Scientist: A histidine on a cysteine-rich loop marks this site. The target is a PAAR domain-containing protein from Burkholderiaceae, possibly just one domain, and the binder is a nanobody.

Target: MRRFYLKVGDKSSTGGTIIGAIPSCIHHGTPLTFLGAQVVCSACGSTGRIVPKGPRWPDNMMGKEAALDGDLCACNCYPHPVMLASQSTMSQRFESHHLTDRASLATALR

Starting binder: QVQLVESGGGLVQAGGSLRLSCAASRSIFSRAWVGWYRQAPGKQRELVADIWNESDPNYADSVKGRFTIARDNAKNTAYLQMNSLKPEDTAVYYCNAISSERGYEALWGQGTQVTVSS

In silico complex, binder last:
């Protein structure tokens, strides 16, 4: 399974737009975004922010943690909208055994 | 199974304060997003406060300067301190957590009622 990195301008499932950037981390001319970055959600009229969902490898970029497709927008919408990547060339890759062990691995590493 | 249990709600006079607690049955808050939502009858659910990094809390405009979100990882509890309460703060308040300890699955509490009388 692959999860693609989110960028400034990427949309949520309800049409929200990512505005938070990691300026020095560029993918094809557009900055990458990060967990906690702001998302302007026109559907509910609030500004939310990207929160994690699903498996991920640690990936620190200039003190920010990478946001991936399938992460959520924590805004006034219920359920939380899903963030959608606009690109398919930069990703994290997961083997099937990684997916079965991620919750256990996260618990064990704590 | 992990449960979130809210407490600290109740009836309070306008201008008063309450502290809501969100206790987890297991250690989940060391690497977690925590949000507090509220919903009054006939109104849209509102995210009033959230925290991902202890130095970067976020607040809805309607509660800025009055509410403070915090967590205590040793006590396995998140908090919402609510000061200068107004009748429009009357709602059911819900705790929501997304933790690496749970593979980033969303956990919700049952809600606690806050009623602010004039």
């Amino acid at each position: 399974m692959r999860r693609f990195y989110l960028k400034v301008g990427d949309k949520s499932s309800t049409g929200g737009t990512i505005i938070g950037a990691i300026p020095s981390c560029i993918h094809h001319g557009t900055p990458l975004t990060f967990l906690g970055a702001q998302v302007v959600c026109s559907a509910c009229g609030s500004t939310g922010r990207i929160v994690p969902k699903g498996p991920r490898w640690p990936d620190n970029m200039m003190g920010k943690e990478a946001a991936l497709d399938g992460d959520l927008c924590a805004c006034n919408c219920y359920p939380h909208p899903v963030m959608l990547a606009s690109q398919s060339t930069m990703s994290q890759r997961f083997e099937s055994h990684h997916l079965t062990d991620r919750a256990s691995l996260a618990t064990a590493l704590r | 199974q992990v449960q979130l249990v809210e407490s600290g709600g109740g009836l309070v006079q306008a201008g008063g304060s309450l502290r809501l607690s969100c206790a987890a049955s297991r250690s989940i808050f060391s690497r977690a997003w925590v949000g507090w939502y509220r919903q009054a009858p006939g109104k849209q659910r509102e995210l009033v406060a959230d925290i991902w990094n202890e130095s970067d809390p976020n607040y809805a405009d309607s509660v800025k300067g009055r509410f403070t979100i915090a967590r205590d990882n040793a006590k396995n509890t998140a908090y919402l301190q609510m000061n200068s309460l107004k009748p429009e703060d009357t709602a059911v308040y819900y705790c929501n957590a997304i933790s690496s300890e749970r593979g980033y699955e969303a956990l919700w509490g049952q809600g606690t009622q806050v009623t602010v009388s004039s």

Colleague: That is the target's His80, numbering each chain sequentially. Nothing here is measured: structures and outcomes alike are computer predictions. Each step is compared with the parent sequence, the best so far. Swaps are always in the binder, and the residues they touch are the target's.

Scientist: Take Glu101Ser with Tyr104Leu, in CDR3. Glu101 has no steady partner, while Tyr104 rests on Pro52, Lys53 and Arg56. Worth it?

Colleague: Not for binding; no change is expected. Neither new residue holds a contact, but the pose shifts and binder Ile98 reaches Lys53 and Leu72, perhaps compensating.

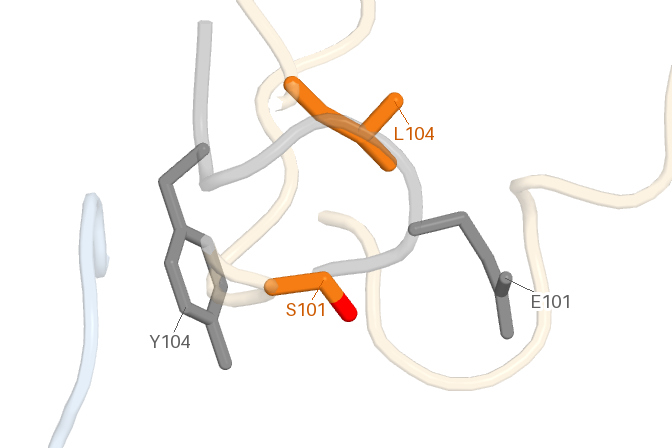
Glu101Ser and Tyr104Leu, old binder overlaid on the new pose, with old side chains gray, new ones orange and no target residue (blue in other close-ups) near enough to draw. These views use one predicted model apiece and draw its polar contacts as dashes; the discussion ignores those that don't recur across predictions.

Scientist: Trp33, in CDR1, lies against Val51 and Ala74. Is the binder worse after Trp33Met?

Colleague: Yes, it is predicted to bind far worse. No reliable pose emerges. A flexible methionine probably cannot replace a broad, rigid ring on this hydrophobic patch.

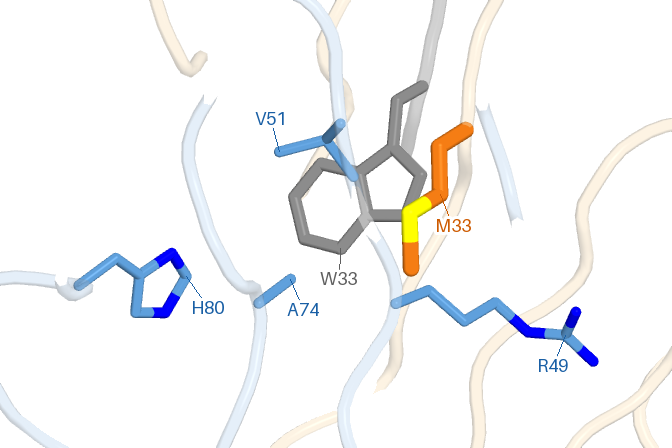
Trp33Met with target Arg49, Val51, Ala74 and His80.

Scientist: Gly103, in CDR3, only grazes Gly54. What's the likely effect of Gly103Asp?

Colleague: Likely no real change. The aspartate forms a salt bridge with target Arg102, but exposed charge pairs often gain little over contact with water.

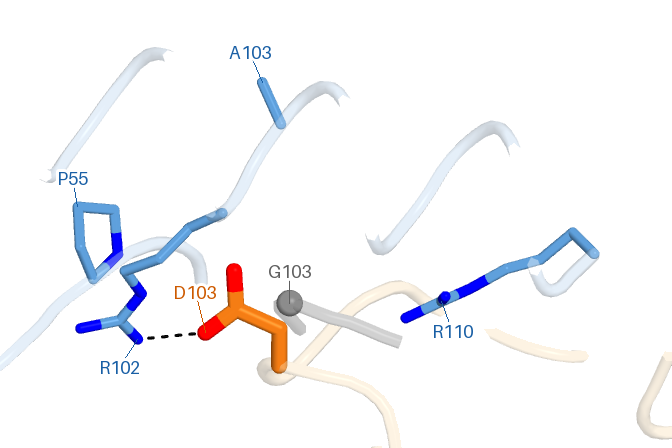
Gly103Asp with target Pro55, Arg102, Ala103 and Arg110.

Scientist: Ala106, also in CDR3, has no lasting contact. Is Ala106Glu worth it?

Colleague: Probably, yes. A gain in binding is predicted, and it joins the parent sequence. The longer side chain hydrogen-bonds to His80, plausibly supplying an acceptor where alanine offers none.

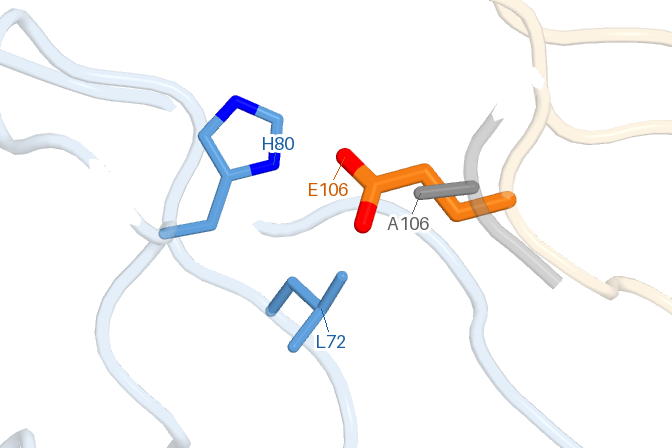
Ala106Glu with target Leu72 and His80.

Scientist: Asp56, in CDR2, holds Arg49 by a salt bridge and a backbone hydrogen bond. Tyr104 covers Pro52, Lys53, Gly54 and Arg56. Do Asp56Gln and Tyr104Phe together make a worse binder?

Colleague: No, predicted binding is about the same. Both positions disengage as the pose shifts. New hydrogen bonds, from binder Gln44 to the Cys44 backbone and binder Asn58 to Arg49, may offset that.

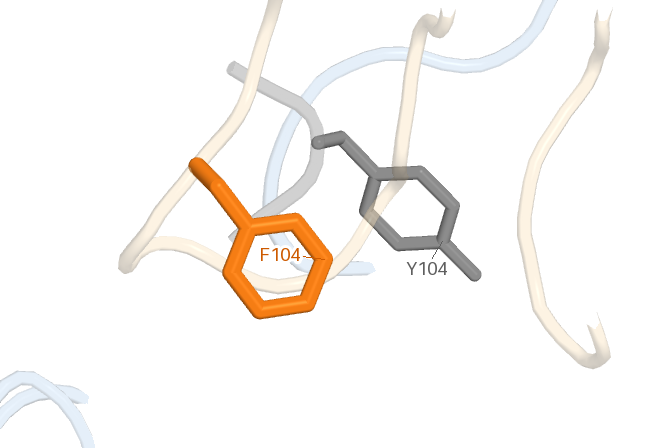
Tyr104Phe, old binder overlaid on the new pose, with no target residue near enough to draw.

Scientist: What about Asp56Gly alone, at that same Arg49 contact?

Colleague: Likely no real change. The pose shifts and glycine has no steady partner, so the salt bridge appears dispensable.

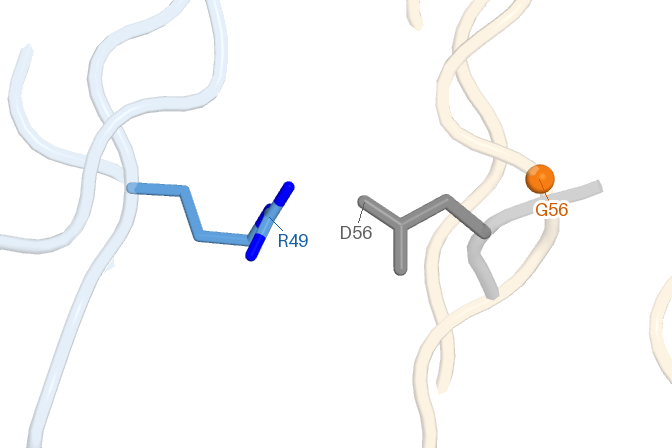
Asp56Gly with target Arg49.

Scientist: Trp52, in CDR2, leans on Pro52. Is Trp52Ala worthwhile?

Colleague: Not for binding, which is expected to hold level. Alanine loses the contact, but binder Trp33 trades Ala74 for Leu35 and Pro52, possibly covering the gap.

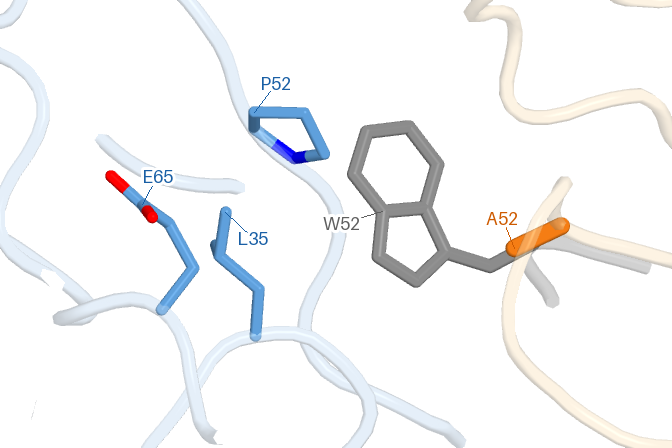
Trp52Ala with target Leu35, Pro52 and Glu65.

Scientist: Ile98, in CDR3, also sits against Pro52. Is the binder worse after Ile98Val?

Colleague: No, it is predicted to bind better, so the parent sequence takes this swap. Valine meets Val51, Lys53 and Leu72 in a shifted pose, and binder Ser99 pairs backbone to backbone with Pro52 and Gly54. The smaller side chain may let the loops settle together, outweighing lost salt bridges to Arg49 and Glu65.

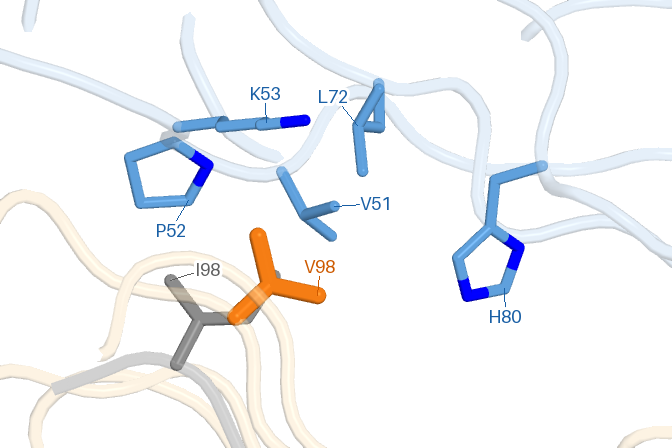
Ile98Val with target Val51, Pro52, Lys53, Leu72 and His80.

Scientist: Trp52 still touches Pro52, and Ser100 in CDR3 hydrogen-bonds to Arg56 and the Gly54 backbone. What's the likely effect of Trp52Ile with Ser100Ile?

Colleague: Likely a large loss in binding. Ile52 meets Gly36 and Arg49, while Ile100 only brushes serine's partners. The pose shifts, and binder Trp33 and Leu47 leave Ala74. Losing the hydroxyl may matter, but this step cannot separate the swaps.

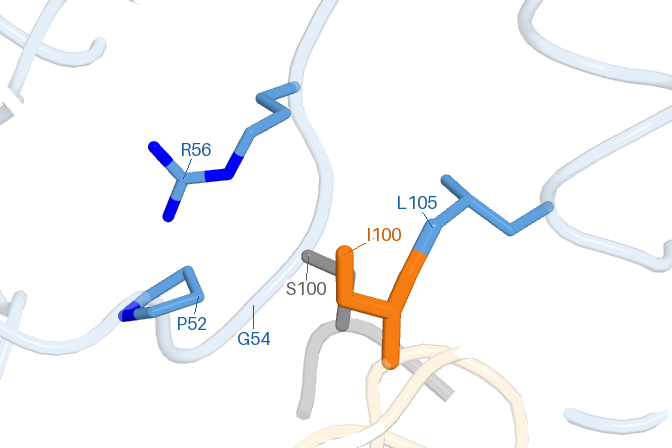
Ser100Ile with target Pro52, Gly54, Arg56 and Leu105.

Scientist: Consider Asn58Tyr with Ser100Gly. Asn58, in CDR2, rests on Arg49 and hydrogen-bonds to it, and Ser100 bonds to Gly54 and Arg56. Worth it?

Colleague: Probably not; binding is predicted to fall sharply. Neither replacement keeps a contact, and the shifted binder loses Asn96's hydrogen bond to His80. Salt bridges to Arg49 return without rescuing it. Either swap could be responsible.

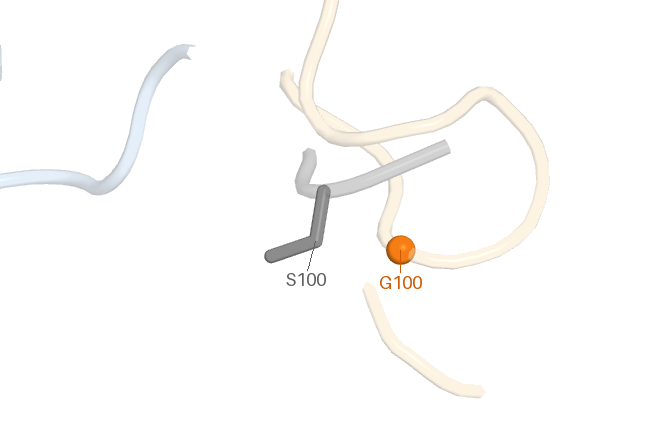
Ser100Gly, old binder overlaid on the new pose, with no target residue near enough to draw.

Scientist: Back at Trp33, over Val51 and Ala74, does Trp33Ile make a worse binder?

Colleague: Yes, far worse in the prediction. Isoleucine touches Arg49 and Val51 in a different pose. Taken with methionine, this suggests that hydrophobicity is not enough without the ring's size and shape.

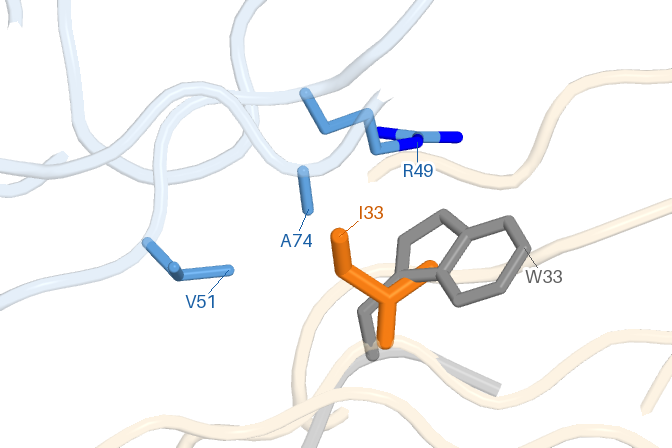
Trp33Ile, old binder overlaid on the new pose, with target Arg49, Val51 and Ala74.

Scientist: What should we expect from Ser100Tyr alone, given serine's bonds to Gly54 and Arg56?

Colleague: Likely a loss in binding. Tyrosine lies on Pro52 without those bonds, and binder Ser99 loses its backbone bond to Pro52. Isoleucine, glycine and tyrosine all forfeit serine's bonds, so a short polar side chain seems to fit best.

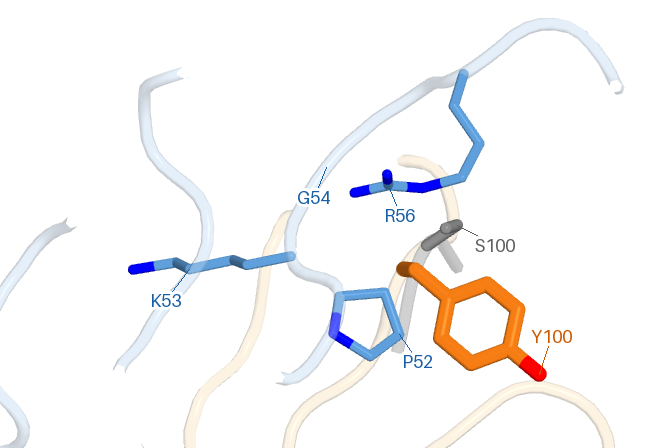
Ser100Tyr with target Pro52, Lys53, Gly54 and Arg56.

Scientist: Glu105, in CDR3, lies along Lys53 and Gly54. Is Glu105Leu worth making?

Colleague: Probably not; weaker binding is predicted. Leucine finds no steady partner, the pose shifts, and binder Ser99 and Ser100 lose bonds to the Pro52 and Gly54 backbones. An acid may suit this basic loop better and help position CDR3.

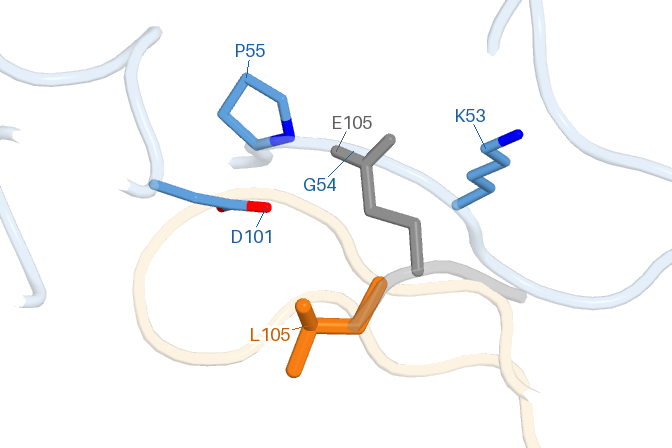
Glu105Leu with target Lys53, Gly54, Pro55 and Asp101.

Scientist: Arg31 in CDR1 and Pro57 in CDR2 have no steady contacts at this point. Is the binder worse after Arg31Leu with Pro57Thr?

Colleague: No, better binding is predicted, and both enter the parent sequence. Neither new residue engages the target, so their own contacts don't explain it, and neither can be singled out. The effect may be indirect: in the shifted pose, binder Trp52 reaches Val51, Val98 meets Pro52, and Gly103 pairs with the Gly54 backbone.

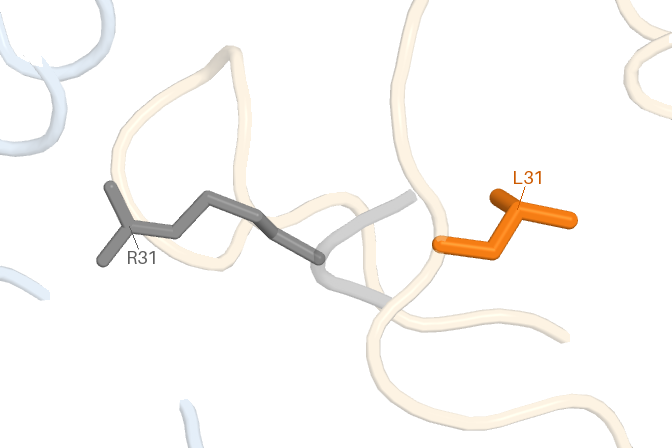
Arg31Leu, with no target residue near enough to draw.

Scientist: The binder's Arg102, in CDR3, has no regular partner. What's the likely effect of Arg102Pro?

Colleague: Likely no real change. Proline nestles against target Leu105, Ala106 and Leu109, but binder Gly103 loses its backbone bond to Gly54. The two may cancel.

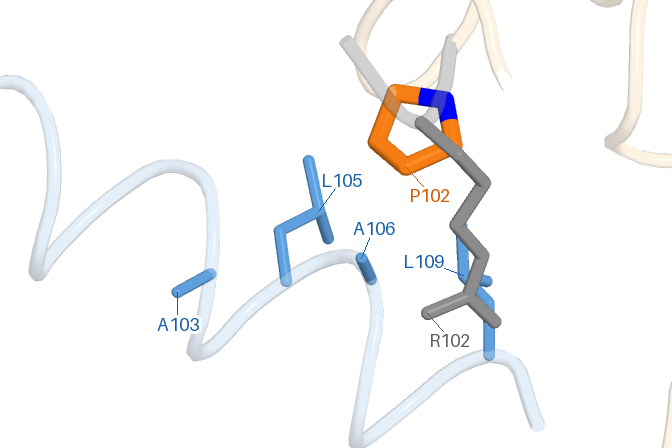
Arg102Pro with target Ala103, Leu105, Ala106 and Leu109.

Scientist: Gly103 has that backbone bond to Gly54. Is Gly103Ser worth it?

Colleague: Not for binding; no change is expected. Serine keeps the bond, which needs no particular side chain.

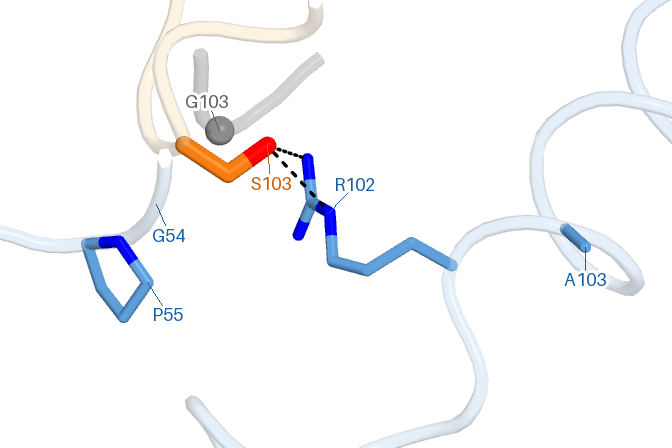
Gly103Ser with target Gly54, Pro55, Arg102 and Ala103.

Scientist: Glu101 just skims the target's Arg102 and Ser104. Is the binder worse after Glu101Gly?

Colleague: No, it is predicted to bind about the same. Glycine makes no steady contact, and there was probably little to lose.

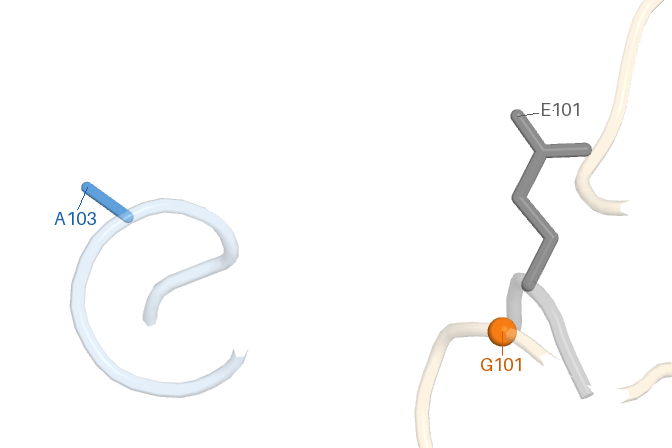
Glu101Gly with target Ala103.

Scientist: And the likely effect of Arg102Gln, at that unpartnered binder position?

Colleague: Likely no real change. Glutamine only grazes the target's own Arg102, suggesting a peripheral position.

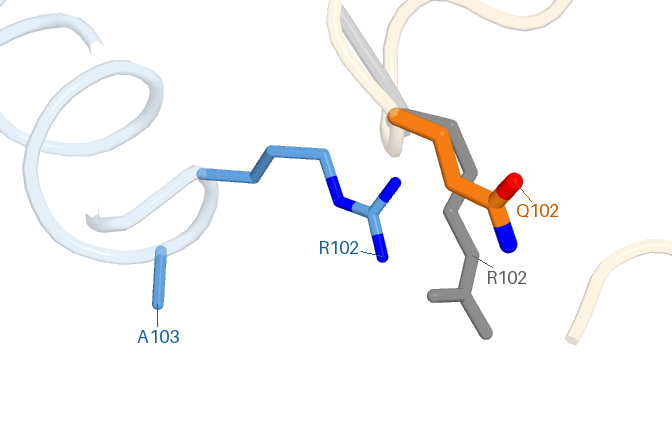
Arg102Gln with target Arg102 and Ala103.

Scientist: Which design comes out best?

Colleague: The one carrying Arg31Leu, Pro57Thr, Ile98Val and Ala106Glu. It has a confidently modelled interface and is predicted to bind far better than the start.

Final binder: QVQLVESGGGLVQAGGSLRLSCAASRSIFSLAWVGWYRQAPGKQRELVADIWNESDTNYADSVKGRFTIARDNAKNTAYLQMNSLKPEDTAVYYCNAVSSERGYEELWGQGTQVTVSS

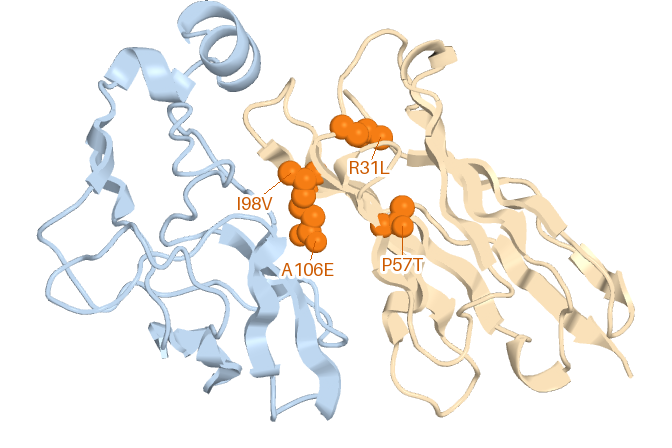
The final complex, target pale blue and binder pale orange, with side chains that differ from the start as orange spheres.

Scientist: So what does this target want?

Colleague: The predictions favor tryptophan at binder position 33, over Val51 and Ala74, and a compact valine at 98, against Val51 and Pro52. They favor glutamate at 106, which first bonds to His80 and ends up against Leu72. Serine at 100 and glutamate at 105 look worth keeping, though neither holds a steady contact in the final pose. Leu31 and Thr57 are supported only as a pair.

Binder Tyr37, Arg45, Leu47, Asn96 and Trp108 grip the target's loop from Cys75 to His80 with packing and hydrogen bonds, but their replacement is untested. Binder Trp52 and Tyr104 flank Pro52, although earlier poses tolerate losing either. Positions 56 and 101 to 103 are forgiving.

The predictions argue against aliphatic replacements for Trp33, bulk at 100 and leucine at 105, and they give little reason to chase salt bridges to the target's Arg49 or Arg102.